User: A tyrosine flanked by arginines stands out on one face of this target, a bacterial four helix bundle protein. What does a binder need there?

The target sequence: MRNFRELKVWEKSHAFVLGVYRATRRFPDDERYGLTSQVRRSSASVPSNLAEGCGRRTDKDLAHFCDIAMGSACEAEYQLILAKDLEYIDIELHRKLEDQLLEIKRMLSSFTSAVRARSDQ

The starting minibinder, 91 residues long: MKVPDADIRRLLRRGEAGFFLEEGDPAVLFIIVAKTATTSLVTLYWVNEATGEEVSTAFVYPASLDKPPKEADVDEAAARTQAFIAEIAKR

The two are predicted to dock like this:
Amino acid sequence: MRNFRELKVWEKSHAFVLGVYRATRRFPDDERYGLTSQVRRSSASVPSNLAEGCGRRTDKDLAHFCDIAMGSACEAEYQLILAKDLEYIDIELHRKLEDQLLEIKRMLSSFTSAVRARSDQ
Amino acid sequence: MKVPDADIRRLLRRGEAGFFLEEGDPAVLFIIVAKTATTSLVTLYWVNEATGEEVSTAFVYPASLDKPPKEADVDEAAARTQAFIAEIAKR
């Protein structure tokens, strides 16, 4: 199936991006081209690469874009830790966003494995 | 909520994100353009920060990291964005 809107992992990653954009509105102005830009980019890359992979013809290509999405998720994970340690977000908000992201990472890993098993078999 | 068409088109052409709000209005609109290898994902997100009500949508837009969009594709994406804005204005 190639409709990215029907993937639960895409739906979860989309919601995560919305949360990141809301949270980062309050970051200091001097982070506009730093951490704010970086975490917005890495978070948005997750659903964006899933959508591109779903538009590709082969499961091998889809798995490749899933790998890129996972890399972006890991980047966002670090950037949220940094945001918490710099006190741009409080502990409660960090936990909420991190829980969403960890669920996305688990779903990406499982989905990617299934796609790869299909392309190998 | 009112968003100048020129601002929407600039975000779409440049592949950038922006947010829009009006003084005295608790609502915020995000327009998020995320480029990938051959396409972009445009995410439109409206939230009323006083009530927590939110609406979002997303669509694929043929603009990428290495290729600027055709103006016809900008026109279509801008029209879809304005349609979303018109829908949230009814709230």
């Amino acid at each position: 199936m190639r409709n990215f809107r029907e993937l639960k992992v895409w739906e979860k990653s989309h919601a995560f991006v919305l949360g990141v954009y809301r949270a980062t509105r309050r970051f200091p102005d001097d982070e506009r081209y730093g951490l704010t830009s970086q975490v917005r980019r890495s978070s948005a890359s997750v659903p964006s690469n899933l959508a591109e992979g779903c538009g590709r013809r082969t499961d091998k290509d889809l798995a490749h874009f899933c790998d890129i999405a996972m890399g972006s998720a890991c980047e966002a994970e670090y950037q949220l830790i940094l945001a918490k340690d710099l006190e741009y977000i409080d502990i409660e908000l960090h936990r909420k966003l991190e829980d969403q992201l960890l669920e996305i990472k688990r779903m990406l890993s499982s989905f990617t494995s299934a796609v790869r098993a299909r392309s190998d078999q | 909520m009112k968003v100048p068409d020129a601002d929407i088109r600039r975000l779409l052409r440049r592949g950038e994100a922006g947010f829009f709000l009006e003084e005295g209005d608790p609502a915020v609109l995000f327009i998020i353009v995320a480029k990938t290898a051959t396409t972009s994902l445009v995410t439109l997100y409206w939230v009323n920060e006083a009530t927590g009500e939110e609406v979002s949508t997303a669509f694929v837009y043929p603009a990428s990291l290495d290729k600027p969009p055709k103006e016809a594709d900008v026109d279509e994406a801008a029209a879809r964005t304005q349609a979303f804005i018109a829908e949230i204005a009814k709230r």

Expert: That tyrosine, Y21, meets the binder's A17, F30 and I32. The binder lays its sheet across the target's helices and reaches target E52 with a loop. All structures and binding outcomes here are predictions, with no affinity measurements behind them.

Each step makes substitutions in the template, the best binder so far, and they carry forward only if the variant improves on it.

User: How does L21Q/V47W/E49D/V60W fare?

Expert: It is predicted to bind worse. In the template, V47 and V60 rest against target R22 and F4, E49 forms a salt bridge with target R25, and L21 grazes that arginine. The tryptophans may be too bulky, but the variant has no reliable pose and no single substitution can be blamed.

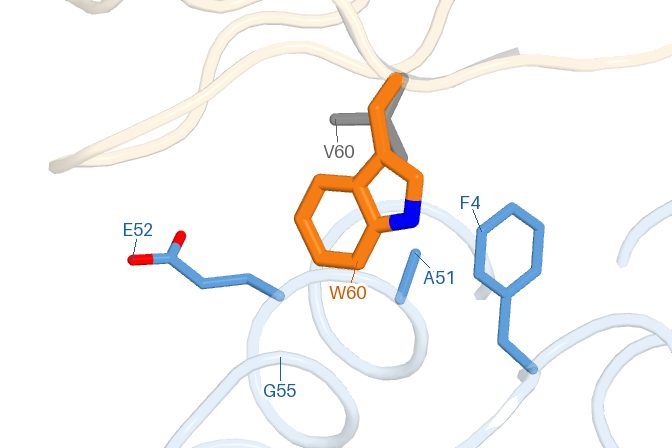
V60W near target F4, A51, E52 and G55, with the old side chain gray, the new one orange and target residues blue. Here and below, any dashes link polar atoms that lie close in one sampled model; a bond that most other predictions lack is treated as absent in the text.

User: What about F30A?

Expert: This variant is expected to be a much weaker binder. F30, on the second strand, lies against target Y21, R22 and R25. The alanine version cannot be placed with confidence, probably because a methyl group covers so little of that surface.

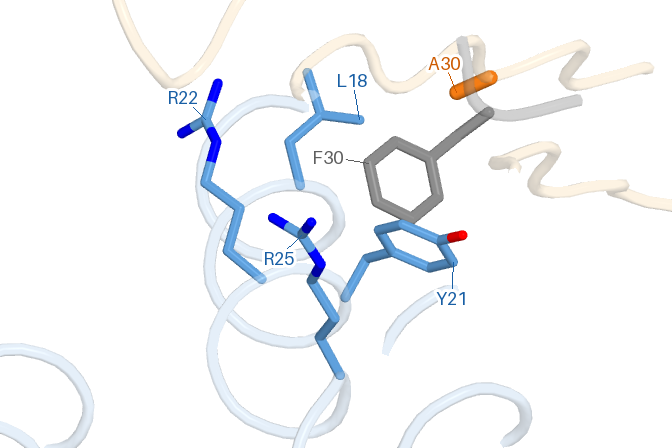
F30A beside target L18, Y21, R22 and R25.

User: And Y45W, on the third strand?

Expert: By the model, it is far less likely to bind. The binder's tyrosine sits against target L18 and R22, while tryptophan yields no dependable complex. The larger ring may not fit, or the hydroxyl may be missed.

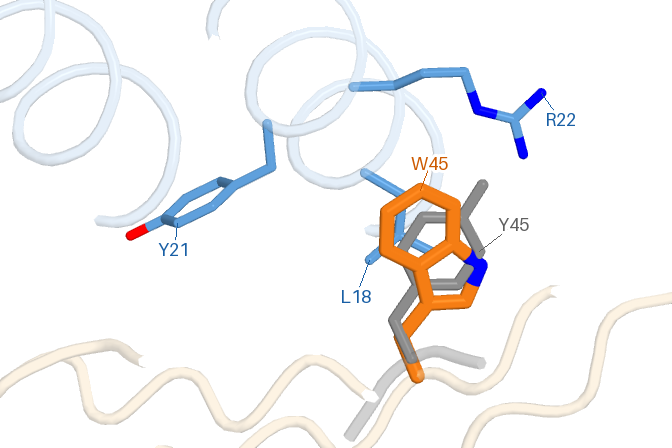
Y45W with target L18, Y21 and R22.

User: What does T36A do in the loop?

Expert: It is predicted to bind much more tightly, and becomes the template. Threonine touches target S48, N49 and E52 and hydrogen-bonds to E52. Alanine gives up that bond and the S48 contact, but binder T39 gains a backbone hydrogen bond to E52. A smaller side chain plausibly lets the loop settle around the target's glutamate.

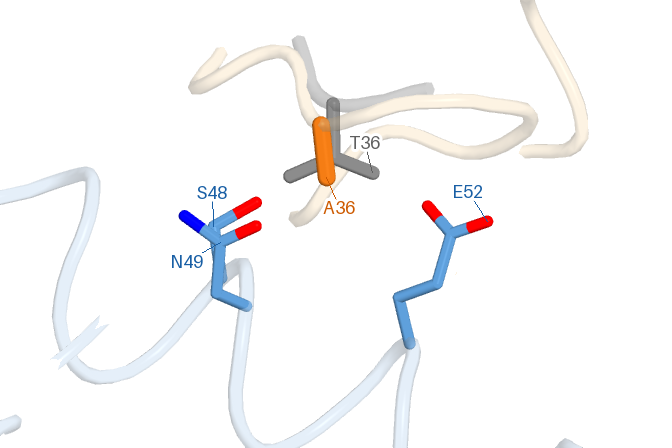
T36A with target S48, N49 and E52.

User: How about F30W/A36K/A37R/T57S?

Expert: Predicted binding is far worse. The template has F30 against target Y21 and R25, its two loop alanines around target N49, E52 and F65, and T57 just brushing target H14. Long side chains might crowd the loop, though the variant's placement is uncertain and the effects cannot be separated.

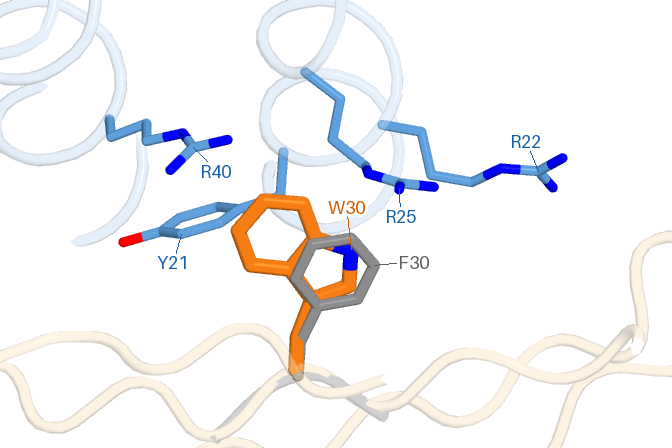
F30W, with the variant overlaid on the template's pose, near target Y21, R22, R25 and R40.

User: What happens with E49Q?

Expert: The design is predicted to bind much more weakly. The binder's loop glutamate pairs with target R25, whereas glutamine holds no lasting contact. Since the two are similar in size, the lost negative charge is the likely cause.

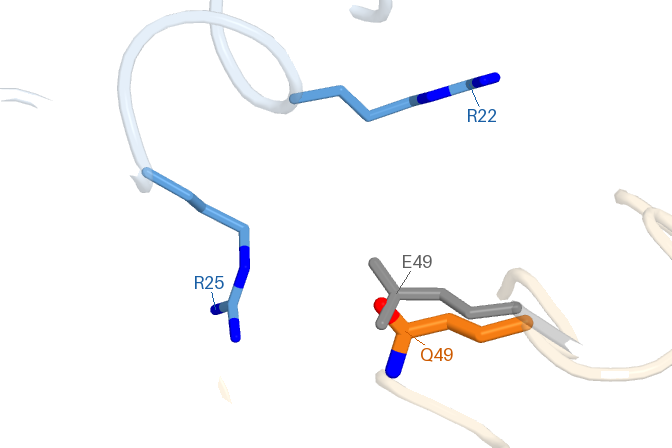
E49Q near target R22 and R25.

User: And V60T, on the fourth strand?

Expert: A weaker binder is expected. Both side chains touch target F4, although binder A36 loses its contact with target N49. A hydroxyl may suit the aromatic neighbor less than a methyl does, but the contacts offer no clear explanation.

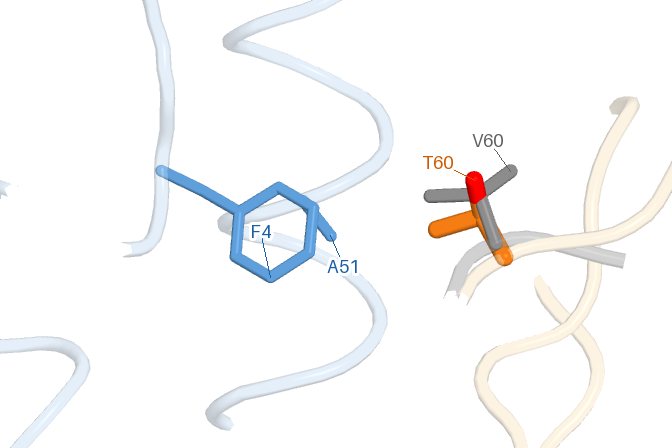
V60T beside target F4 and A51.

User: What comes of V28F/A36R/V60R/R80F?

Expert: The model makes it much less likely to bind. Template V28 meets target R25, A36 meets target N49 and E52, and V60 meets target F4. All three grow considerably, which may outweigh any relief from removing binder R80's positive charge near target R5. No trustworthy pose emerges to check this.

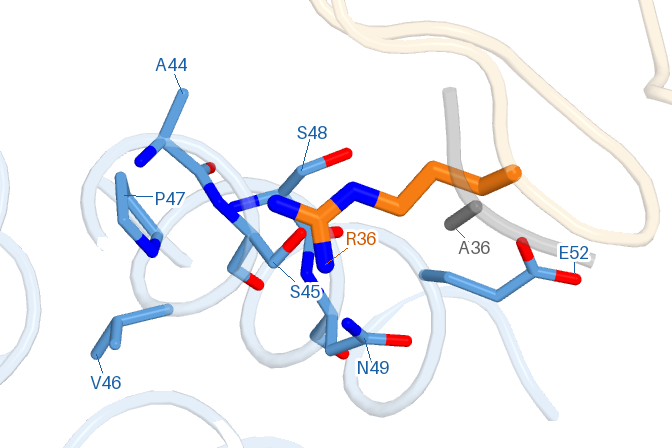
A36R, with the variant overlaid on the template's pose, among target A44, S45, V46, P47, S48, N49 and E52.

User: And I32V/K35Q/A36H/T38Y?

Expert: It is predicted to bind far worse. In the template, I32 leans on target Y21, K35 skims target S48, and A36 and T38 engage target E52, T38 through hydrogen bonds. Two rings could disrupt that loop, but the new contacts are uncertain and the other substitutions may contribute.

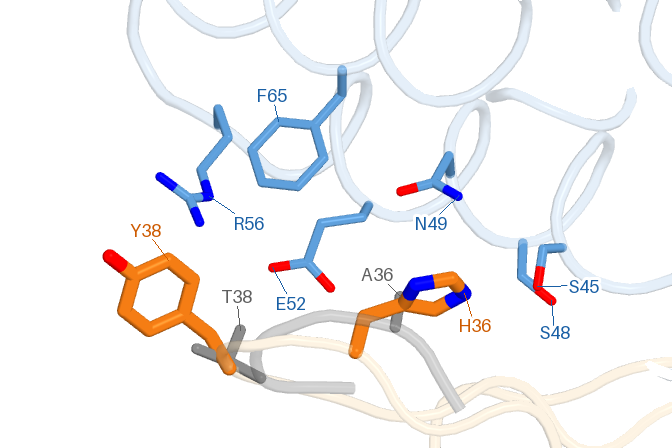
A36H and T38Y with target S45, S48, N49, E52, R56 and F65.

User: What does F19E do on the first strand?

Expert: It is expected to be a stronger binder, and takes over as the template. Phenylalanine hardly reaches target R25, while glutamate lies against it and forms salt bridges with both R25 and R40. Binder E49 also gains a bridge to target R22. An acid seems to suit this positive patch better than a ring.

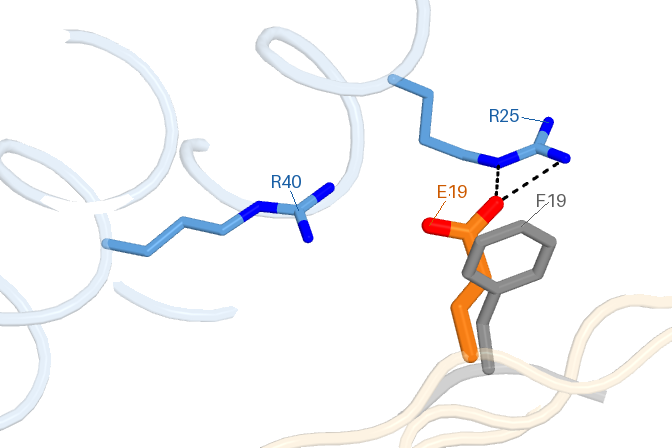
F19E with target R25 and R40.

User: What about E19R at the same position?

Expert: Much weaker binding is predicted. The bridges to target R25 and R40 give way to a positive charge beside R25, and binder E49 loses its bridge to target R22. Together with the previous step, this suggests that charge matters here.

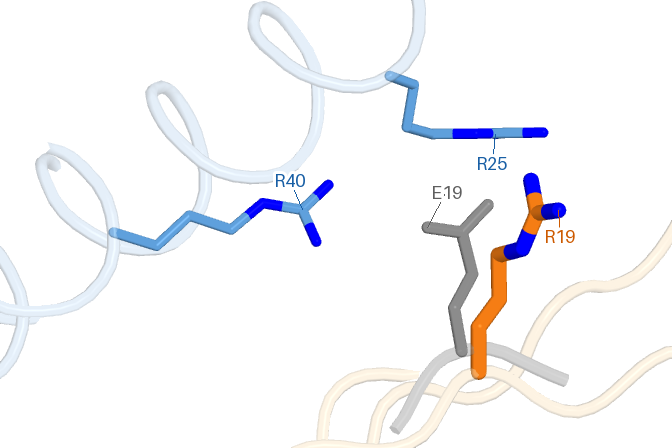
E19R with target R25 and R40.

User: How does L21E fare in the nearby loop?

Expert: This one is more likely to bind, by the model, and is carried forward. Leucine only grazes target R25, whereas glutamate forms a salt bridge with it. That apparently outweighs the packing lost by binder E19, L41 and T43 against target R25, W10 and H14, respectively.

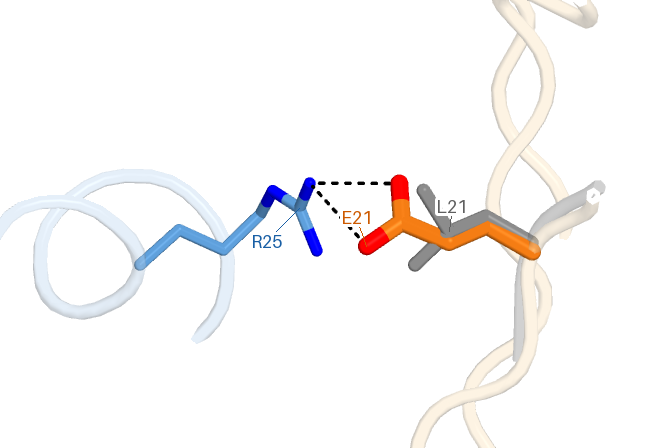
L21E beside target R25.

User: And S56R, on the fourth strand?

Expert: It is expected to be a far weaker binder. Serine hydrogen-bonds to target H14, while arginine merely lies against H14 and L18. Binder V47 also loses target R22, though E19, F30 and T43 gain packing. The added contact seemingly cannot make up for the lost bond or another positive charge near an arginine-rich face.

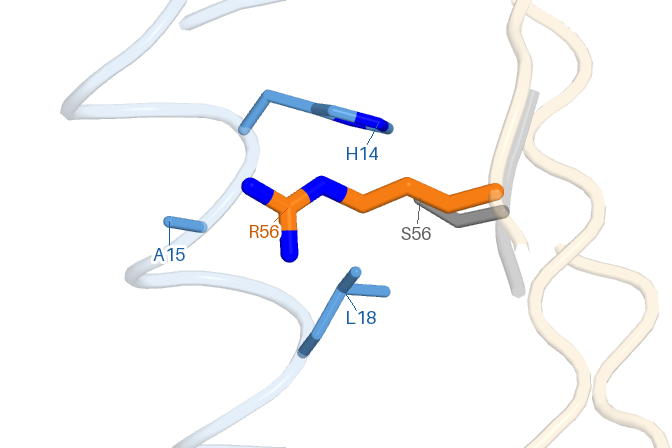
S56R with target H14, A15 and L18.

User: What does V60T do in the current template?

Expert: Predicted binding is about the same, so valine stays. Either residue contacts target F4, and binder L41 regains target W10. Given its earlier cost, threonine's effect appears to depend on the rest of the design.

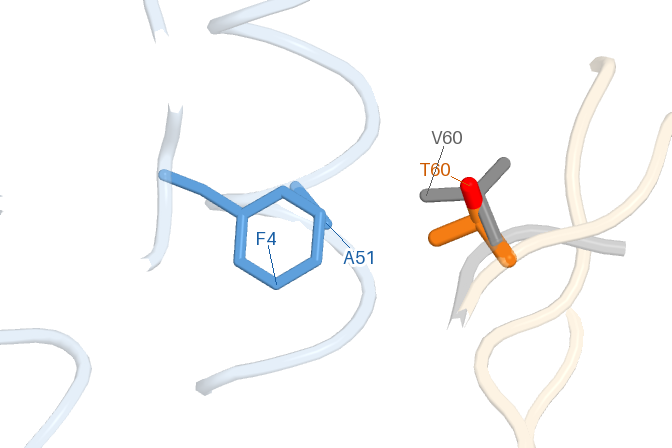
V60T near target F4 and A51.

User: How about E19D?

Expert: It is about as likely to bind, by the model, and the template keeps glutamate. Aspartate still bridges target R25 and R40, suggesting that charge counts for more than length. Elsewhere, binder F30 gains contact with target R22, while binder E49 and E54 lose their bridges to R25 and R22, respectively.

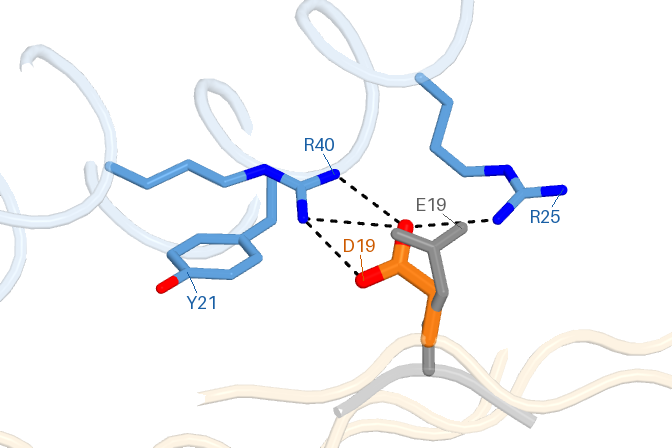
E19D with target Y21, R25 and R40.

User: What happens with T43Y, on the third strand?

Expert: The variant is predicted to bind much worse. Threonine lightly brushes target H14 and L18. Tyrosine presses on target H14 and P47 and hydrogen-bonds to A44 and S48, and further contacts appear nearby. Those gains do not explain the result. Binder T39 does lose a hydrogen bond to target E52, so the ring may disturb the loop's seating.

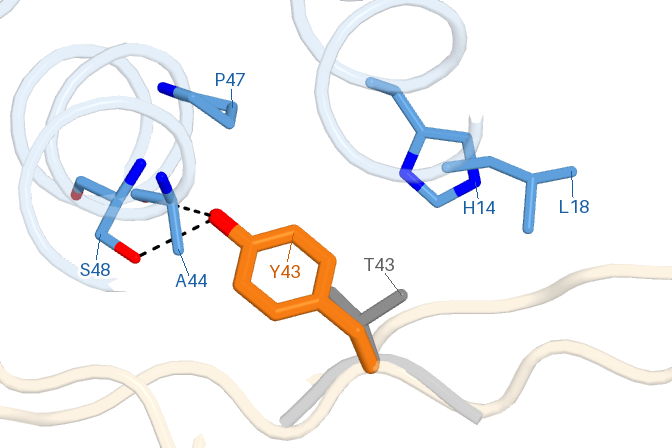
T43Y among target H14, L18, A44, P47 and S48.

User: And K35P/T43I/S56D/S64G?

Expert: It is predicted to bind more tightly, and all four substitutions enter the template. Isoleucine rests against target H14, which threonine scarcely reaches. Aspartate keeps serine's hydrogen bond to H14 and adds contact with target L18. Proline, like lysine, only skims target S48, and binder position 64 has no stable contact either way. Binder L41 gains packing on target W10 and a backbone hydrogen bond to S48. A closer fit around H14 is plausible, but no substitution can be credited alone.

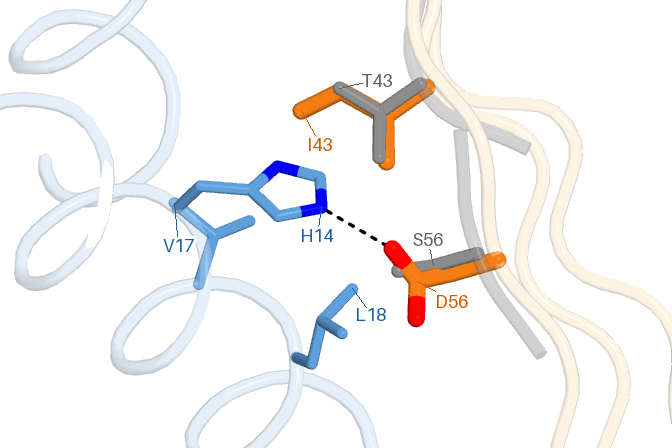
S56D and T43I with target H14, V17 and L18.

User: Which design is best overall?

Expert: The one carrying F19E/L21E/K35P/T36A/T43I/S56D/S64G. It has a confidently modelled interface and is expected to be a much stronger binder than the start.

Its sequence: MKVPDADIRRLLRRGEAGEFEEEGDPAVLFIIVAPAATTSLVILYWVNEATGEEVDTAFVYPAGLDKPPKEADVDEAAARTQAFIAEIAKR

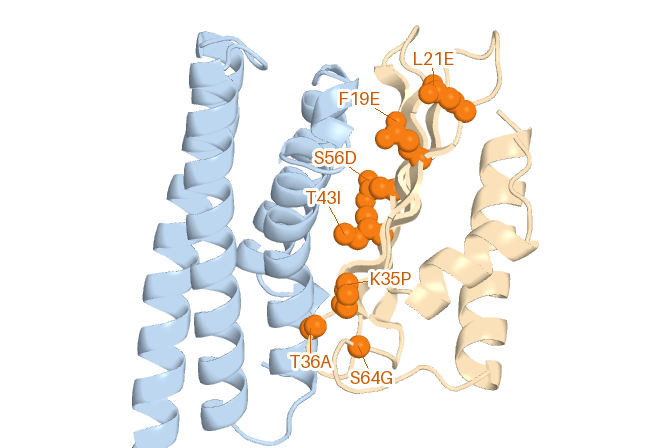
The final complex, with the target pale blue, the binder pale orange and side chains that differ from the start as orange spheres.

User: So what does this target want from a binder?

Expert: The predictions favor a nonpolar center edged with acids. Binder A17, F30 and I32 cover target Y21, while binder Y45 covers target L18 and R22. Acids at binder positions 19, 21, 49 and 54 pair with target R22, R25 and R40, and either glutamate or aspartate serves at 19.

They also favor a compact loop at binder positions 36 to 39, with alanine at 36, offering backbone and threonine hydrogen bonds to target E52. Binder L41 and V60 supply nonpolar contact with target F4. Around target H14, the best design has a medium-sized nonpolar residue at binder position 43 and a short hydrogen-bonding one at 56.

In the binder, the predictions argue against arginine at 19 or 56, neutralizing E49, trimming F30 to alanine, enlarging Y45 to tryptophan and placing tyrosine at 43. Bulky residues in the loop facing target E52 also look unfavorable, though they appear only alongside other substitutions.